# Fitting a minibinder to a 2'-5' RNA ligase family protein

An exposed strand offers backbone hydrogen bonds, but a partner must also suit the greasy and charged side chains around it. That is the problem this site poses for a 94-residue minibinder. The target is a 2'-5' RNA ligase family protein from Flavisolibacter ginsenosidimutans.

Target: MLTNLVYQHRCISLSKTKTNKMKQLRFLFPNDPWRYLFLASPDRDLAARVMDVKEDFYFSYGHKIAVDTLPHITLAAFNATKDLEASLIALLQKICAGYSRFTTPLQDFAGFERYDKSTIYIKVQTHQPFLELAKGLRAVNHLLQTDGCSSAYLVNHPHLTVAKWIPYLMYLEAMEDFNSRSFRDVFVVNNLLLLKKQEGDEKYQRVTTIRLF

Starting binder: GGMTIADLFVDEDDDLQLLIVTVIRADGSVSTYSYRAYEEIRELSVEEDDDGNWYLYVVDSRGESRAFYLGLGLADDPTSRLFRRYIEHYAALR

Modelled complex:
């Protein structure tokens, strides 16, 4: 009886085009040949300590993704065409020249709970200097107006990833462990790297280094 | 360059019936993935990673997951917002 009511309702209320056709909605997402990542790189001693944490995560939970990336704090990310690289380098150098180096304490662990895509990270305690640098970095969007470019992602919650893409049950177990741990150090933000890769590449390649004084 | 093409086949109520994803890689290779919405999709969402990358995340009826790269800055683009609304509408109907 419900089928008859639904069928009758459709017959009364529908034109032939409405009754006979699904519509196709096509969305195009350029994978742009170059993905750029702009990040703060820790000093050698801090990097080694963070790698020890990432390696411990891998060996404890079998989660190899934890060791696929080197320690860093992301500042910006964007897609751009190859012809813009020299201009992007020059603009980043100009922007960063207006900023001094700074430090932030690192203190203990937290997580972004995203079901089977969760992240565990080391907490960055001082956010304001990152947000001020991000305001300046917004200017890169002036170069990213052409086809094949994206708007820039700009840091709003600075963090130092231990592991990402963590399955939910593994995340719950690991967070219980990591909530009982301490990690204390200082991150000096003075060595900024611009990296790039293409779709299909496994590793970023270094484009340039920018120092803050 | 590379491209992710998402084709959403929707009925008159904007209910997703078929999802086709075509991935064109930088080397020109092409892969096509087809999902009947109610028979072959267990989970469908648009997700952001720690570095601002956006993915279309699909778990099929066998529990196999796949993440299709959508790019950066997805939340700020009107077309991308419309795409996300269709994905969220499907998820709400489940």
């Amino acid at each position: 009886m419900l089928t008859n009511l639904v069928y009758q309702h459709r017959c009364i209320s529908l034109s032939k085009t409405k009754t006979n056709k699904m519509k196709q909605l096509r969305f195009l997402f350029p994978n742009d040949p170059w993905r750029y990542l702009f990040l703060a790189s820790p000093d050698r001693d801090l990097a080694a300590r963070v790698m020890d944490v990432k390696e411990d995560f891998y060996f404890s939970y079998g989660h190899k993704i934890a060791v696929d990336t080197l320690p860093h704090i992301t500042l910006a990310a964007f897609n751009a065409t190859k012809d813009l690289e020299a201009s992007l380098i020059a603009l980043l150098q100009k922007i960063c020249a207006g900023y001094s180096r700074f430090t932030t304490p690192l203190q203990d662990f937290a997580g972004f709970e995203r079901y089977d895509k969760s992240t565990i990270y080391i907490k960055v305690q001082t956010h304001q200097p990152f947000l001020e640098l991000a305001k300046g970095l917004r200017a890169v969007n002036h170069l990213l107006q052409t086809d094949g470019c994206s708007s820039a992602y700009l840091v709003n919650h600075p963090h130092l990833t231990v592991a990402k893409w963590i399955p939910y049950l593994m995340y719950l177990e690991a967070m219980e462990d990591f909530n009982s741990r301490s990690f204390r150090d200082v991150f000096v933000v003075n060595n900024l790297l611009l990296l790039k890769k293409q779709e299909g590449d496994e590793k970023y390649q270094r484009v340039t280094t920018i120092r803050l004084f | 360059g590379g491209m992710t093409i998402a084709d959403l086949f929707v009925d008159e109520d904007d209910d997703l019936q078929l999802l086709i994803v075509t991935v064109i890689r930088a080397d020109g290779s092409v892969s096509t993935y087809s999902y009947r919405a109610y028979e072959e999709i267990r989970e469908l969402s648009v997700e952001e990673d720690d570095d601002g990358n956006w993915y279309l995340y699909v778990v099929d009826s066998r529990g196999e997951s796949r993440a299709f790269y959508l790019g950066l800055g997805l939340a700020d683009d009107p077309t991308s917002r419309l795409f996300r609304r269709y994905i969220e509408h499907y998820a709400a109907l489940r």

All structures and binding outcomes here come from computation, not experiment. Each design is compared with its parent, the best binder so far, and every substitution is in the binder.

## Design 1

Q: V10 pairs backbones with target K23 and touches L25, while binder T79 rests on target F27. Is the V10L, T79D variant predicted to bind more strongly?

A: No, it appears comparable, so the parent stays. Leucine keeps valine's contacts, while aspartate only grazes target F27, suggesting that threonine's contact matters little.

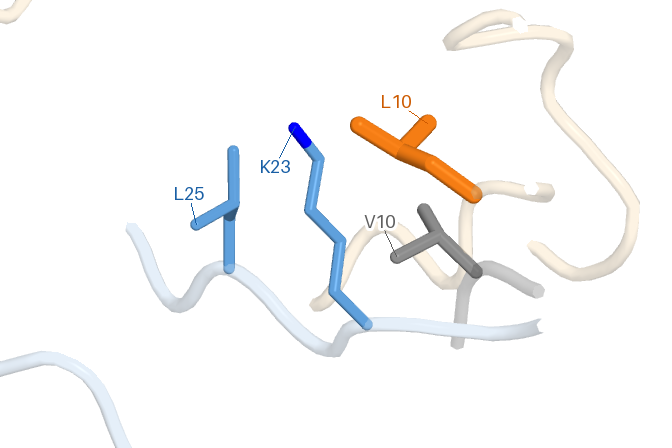
V10L beside target K23 and L25, with the old side chain gray, the new one orange and target residues blue. Here and below, any dashes link polar atoms that lie close in one sampled model; some don't hold up in repeat predictions, and the text doesn't count them.

## Design 2

Q: V10L, beside target K23 and L25, now comes with A26R, at a loop position without steady contact. How does the pair rate for predicted binding?

A: Neutral, most likely, and neither is kept. Arginine reaches target Q198 and E199 and forms a salt bridge with D201. The cost of shedding water may offset these gains.

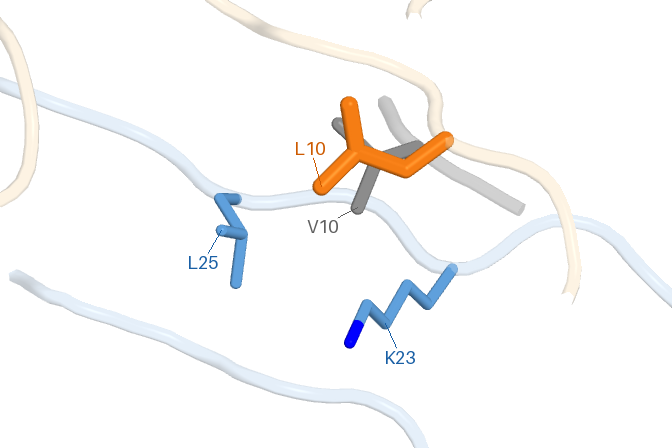
V10L with target K23 and L25.

## Design 3

Q: Binder E12 has no steady partner, R25 and E48 skim the target, and L70 lies against target F29. What affinity change is expected from E12R, R25K, E48V and L70I?

A: A large decrease, so the parent stays. The complex cannot be modelled confidently, leaving the cause unknown.

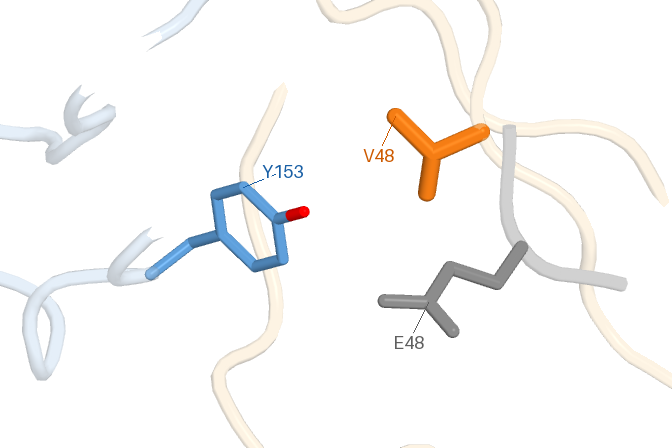
E48V overlaid on the parent's pose, near target Y153.

## Design 4

Q: Binder G2 pairs backbones with target N31, and binder D14 forms a salt bridge with target K23. Would G2N with D14E make a stronger or weaker binder?

A: Neither; predicted binding is comparable, and the parent stays. Asparagine keeps the backbone pairing, but the salt bridge goes, as do neighboring hydrogen bonds to target N31. New packing against that residue may compensate.

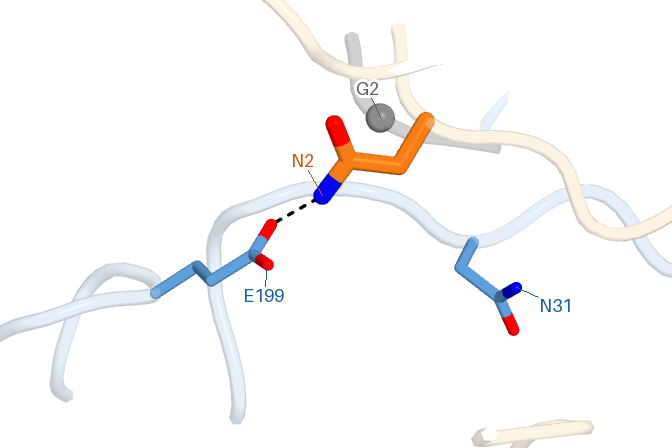
G2N with target N31 and E199.

## Design 5

Q: Binder E12 and I24 make little contact, Y69 meets target R35, and F83 covers target F27 and F29. Are E12D, I24D, Y69F and F83R together predicted to strengthen binding?

A: No, binding appears far weaker, and none is kept. No reliable pose emerges. Placing a charge against the target's aromatic rings is one possible cause.

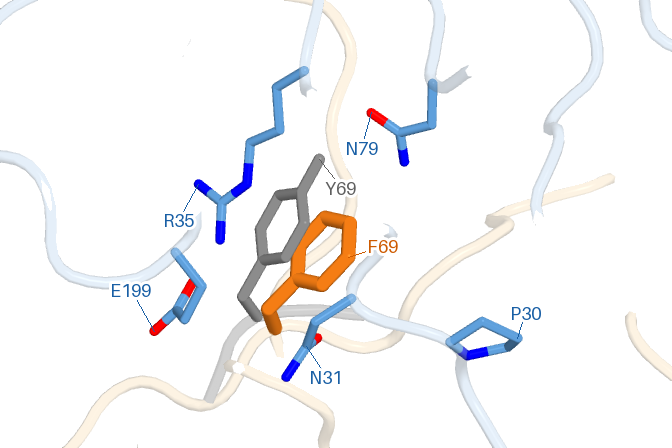
Y69F overlaid on the parent's pose, near target N31, R35 and N79.

## Design 6

Q: Binder F9 and V10 lie along target M22 to L25, while E47 and L70 touch target K117 and F29, respectively. How do F9H, V10Y, E47D and L70W rate for predicted binding?

A: Harmful, most likely, so the parent stays. The larger rings may crowd the interface, but the pose is too uncertain to tell.

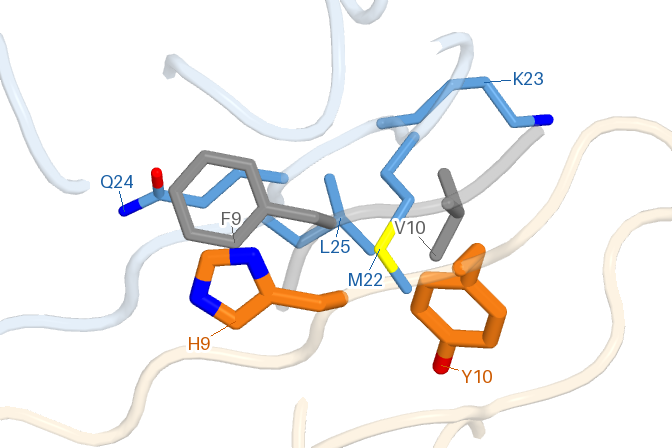
V10Y and F9H with target M22, K23, Q24 and L25.

## Design 7

Q: Binder G1 and A26 lack steady contacts, Y69 touches target R35, and F83 meets target F27 and F29. What affinity change is expected from G1A, A26M, Y69W and F83M?

A: A large decrease, and all are dropped. Methionine may replace the aromatic ring poorly, though there is no dependable pose to support that inference.

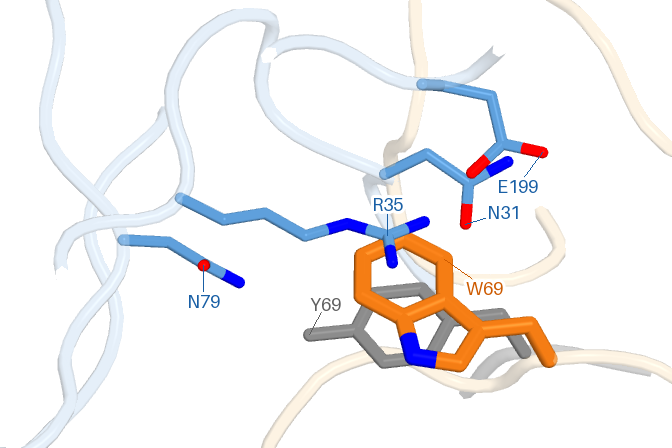
Y69W overlaid on the parent's pose, near target N31, R35 and N79.

## Design 8

Q: Binder L8 and F83 both touch target F27, D50 hydrogen-bonds to target T119 and T161, and Y55 meets target W165. Would L8M, D50E, Y55L and F83T make a stronger or weaker binder?

A: Far weaker, by prediction, and the parent stays. The binder cannot be placed with confidence, perhaps because several contact patches change at once.

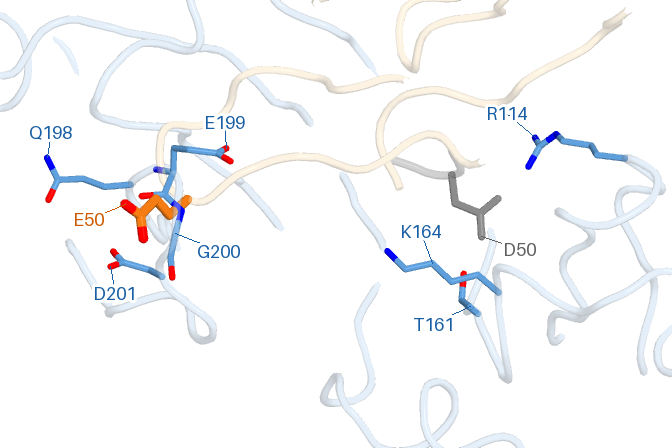
D50E overlaid on the parent's pose, with target residues including R114, T161 and K164.

## Design 9

Q: Binder R25 brushes target E199, and L82 sits against target F27. Is the R25K, L82V variant predicted to bind more strongly?

A: No, it appears comparable and is not kept. Lysine finds no steady partner. Valine still reaches target F27, now joined by binder Y86, which may explain why a smaller side chain suffices.

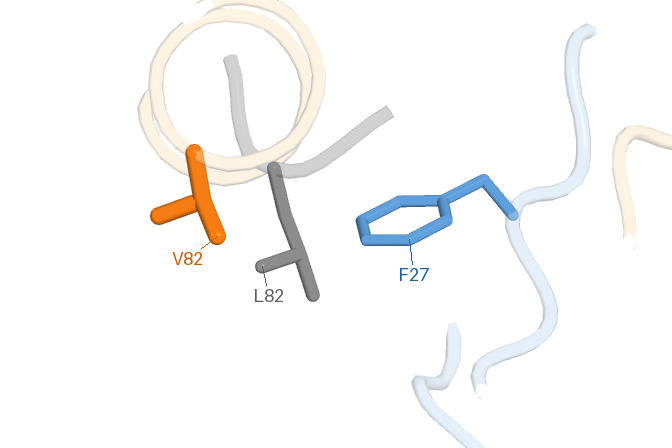
L82V with target F27.

## Design 10

Q: Binder M3 lies across target L28 to P30, A26 has no steady contact, L72 touches target A77 and F78, and T79 meets target F27. How do M3I, A26R, L72P and T79D rate for predicted binding?

A: Beneficial, most likely, and this becomes the parent. Proline keeps leucine's partners and adds target N79 and S150. Isoleucine retains target L28, arginine meets target D32, and aspartate only skims target F27. Elsewhere, binder D50 gains contacts with target H159, T161 and K164.

Proline may stiffen its loop in a shape that fits. A26R and T79D each appeared in a neutral design, which points toward L72P or M3I, but neither is tested alone.

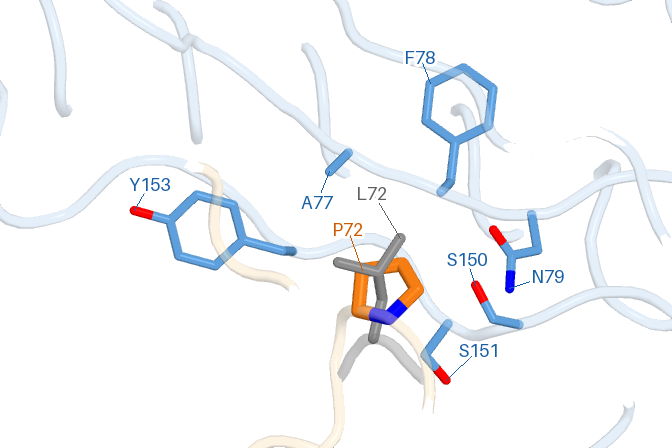
L72P with target residues including A77, F78, N79 and S150.

## Design 11

Q: Binder G1 and S80 only graze target D32 and F29, respectively. What affinity change is expected from G1M with S80F?

A: A large increase, making this the new parent. Phenylalanine settles against target F29, while methionine remains marginal. Binder I3, A67 and D77 gain contacts with target P30, W165 and L5, respectively. Burying an aromatic surface that serine scarcely covers is the likeliest reason, though G1M may contribute.

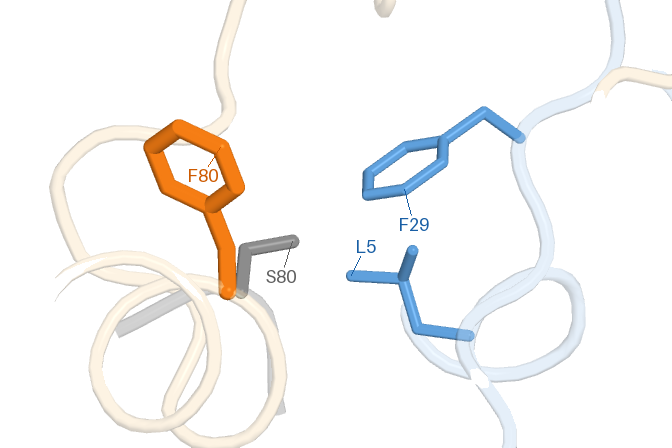
S80F with target L5 and F29.

## Design 12

Q: Binder L8 and V10 pair backbones with target L25 and K23. Binder F9 touches target I12, L14 and Q24, and L70 meets target F29. Would L8K, F9L, V10A and L70F make a stronger or weaker binder?

A: Far weaker, by prediction, so the parent stays. The pose shifts and binder positions 8 to 10 lose steady contact, although F70 still reaches target F29. Added charge and smaller hydrophobic side chains probably loosen the strand pairing.

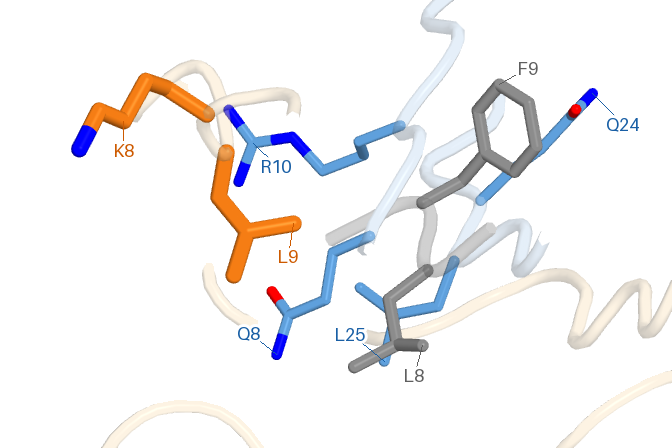
F9L and L8K with target Q8, R10, Q24 and L25, the parent overlaid on the new pose.

## Design 13

Q: Binder G52 brushes target Y153, and F80 rests on target F29. Is the G52K, F80G variant predicted to bind more strongly?

A: No, it appears to bind far more weakly and is dropped. Lysine lies against target Y153, but glycine makes no steady contact, and binder D50 loses target H159. This supports a role for the ring at position 80, though glycine may also destabilize the helix and G52K may share the blame.

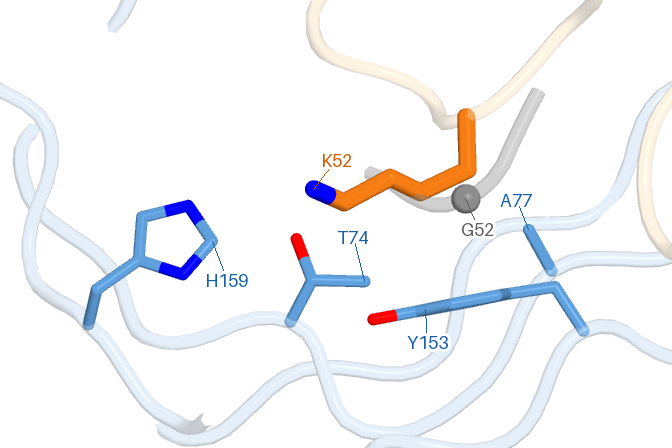
G52K with target T74, A77, Y153 and H159.

## Design 14

Q: Binder D50 hydrogen-bonds to target H159 and T161 and forms a salt bridge with K164. Binder Y69 touches target R35 and hydrogen-bonds to N79. How do D50Y and Y69F rate for predicted binding?

A: Very harmful, most likely, and the parent stays. Y50 lies against target F112 and H159 but gives up aspartate's bonds, F69 loses the bond to target N79, and binder D51 loses its bond to target H72. New packing and a backbone bond to target Y153 apparently cannot repay these polar losses.

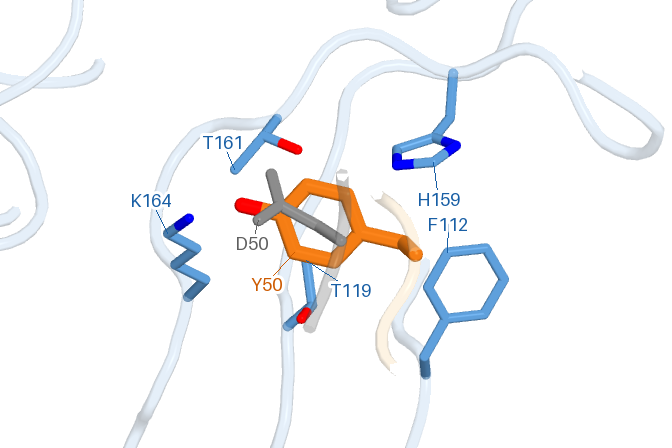
D50Y with target F112, T119, H159, T161 and K164.

## Design 15

Q: Binder D50 and D51 both form salt bridges with target K164, and D51 hydrogen-bonds to target H72 and T74. Binder D11 skims target K21 and M22, while L74 touches target F29. What affinity change is expected from D11I, D50N, D51V and L74F?

A: A large decrease, so none is kept. In a shifted pose, asparagine and valine meet target Y153, isoleucine touches target M22, and phenylalanine has no steady partner. Losing both charges beside target K164 is a plausible cause, though it is not isolated.

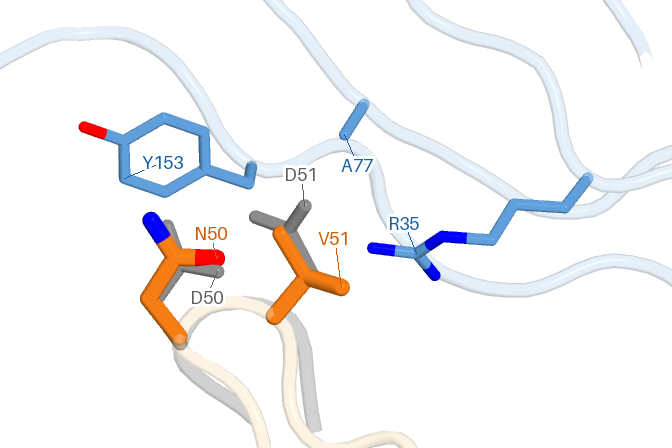
D51V and D50N with target R35, A77 and Y153, the parent overlaid on the new pose.

## What this target wants

Design 11 is the best overall, predicted to bind far more strongly than the start. It carries G1M, M3I, A26R, L72P, T79D and S80F.

Final binder: MGITIADLFVDEDDDLQLLIVTVIRRDGSVSTYSYRAYEEIRELSVEEDDDGNWYLYVVDSRGESRAFYLGPGLADDPDFRLFRRYIEHYAALR

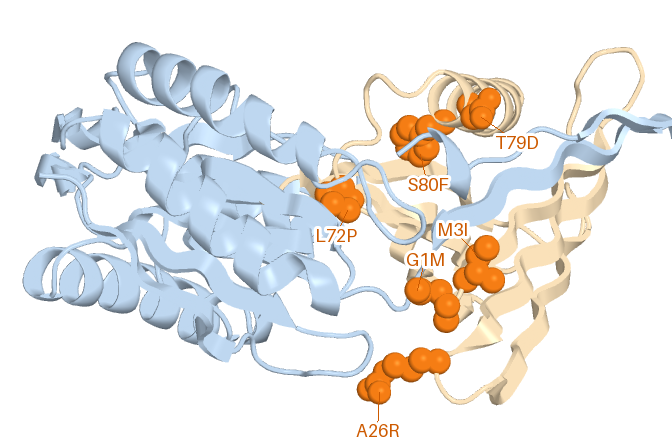
The final complex, with the target pale blue, the binder pale orange and side chains changed from the start as orange spheres.

The predictions favor three features, each inferred from substitutions made in groups. First, binder residues 2 to 10 pair backbones with target K23 to N31, supported by hydrophobic side chains at binder positions 8 to 10. Second, binder F80 and F83, with L70, L74 and L82, cover target F27 and F29, while binder P72 fits the surface nearby. Third, the short acidic side chains of binder D50 and D51 engage target K164 and its polar neighbors.

Leucine at binder position 10 and valine at 82 appear tolerated. The predictions disfavor designs that put a charge at 8, remove the rings at 80 or 83, or replace the aspartates at 50 and 51.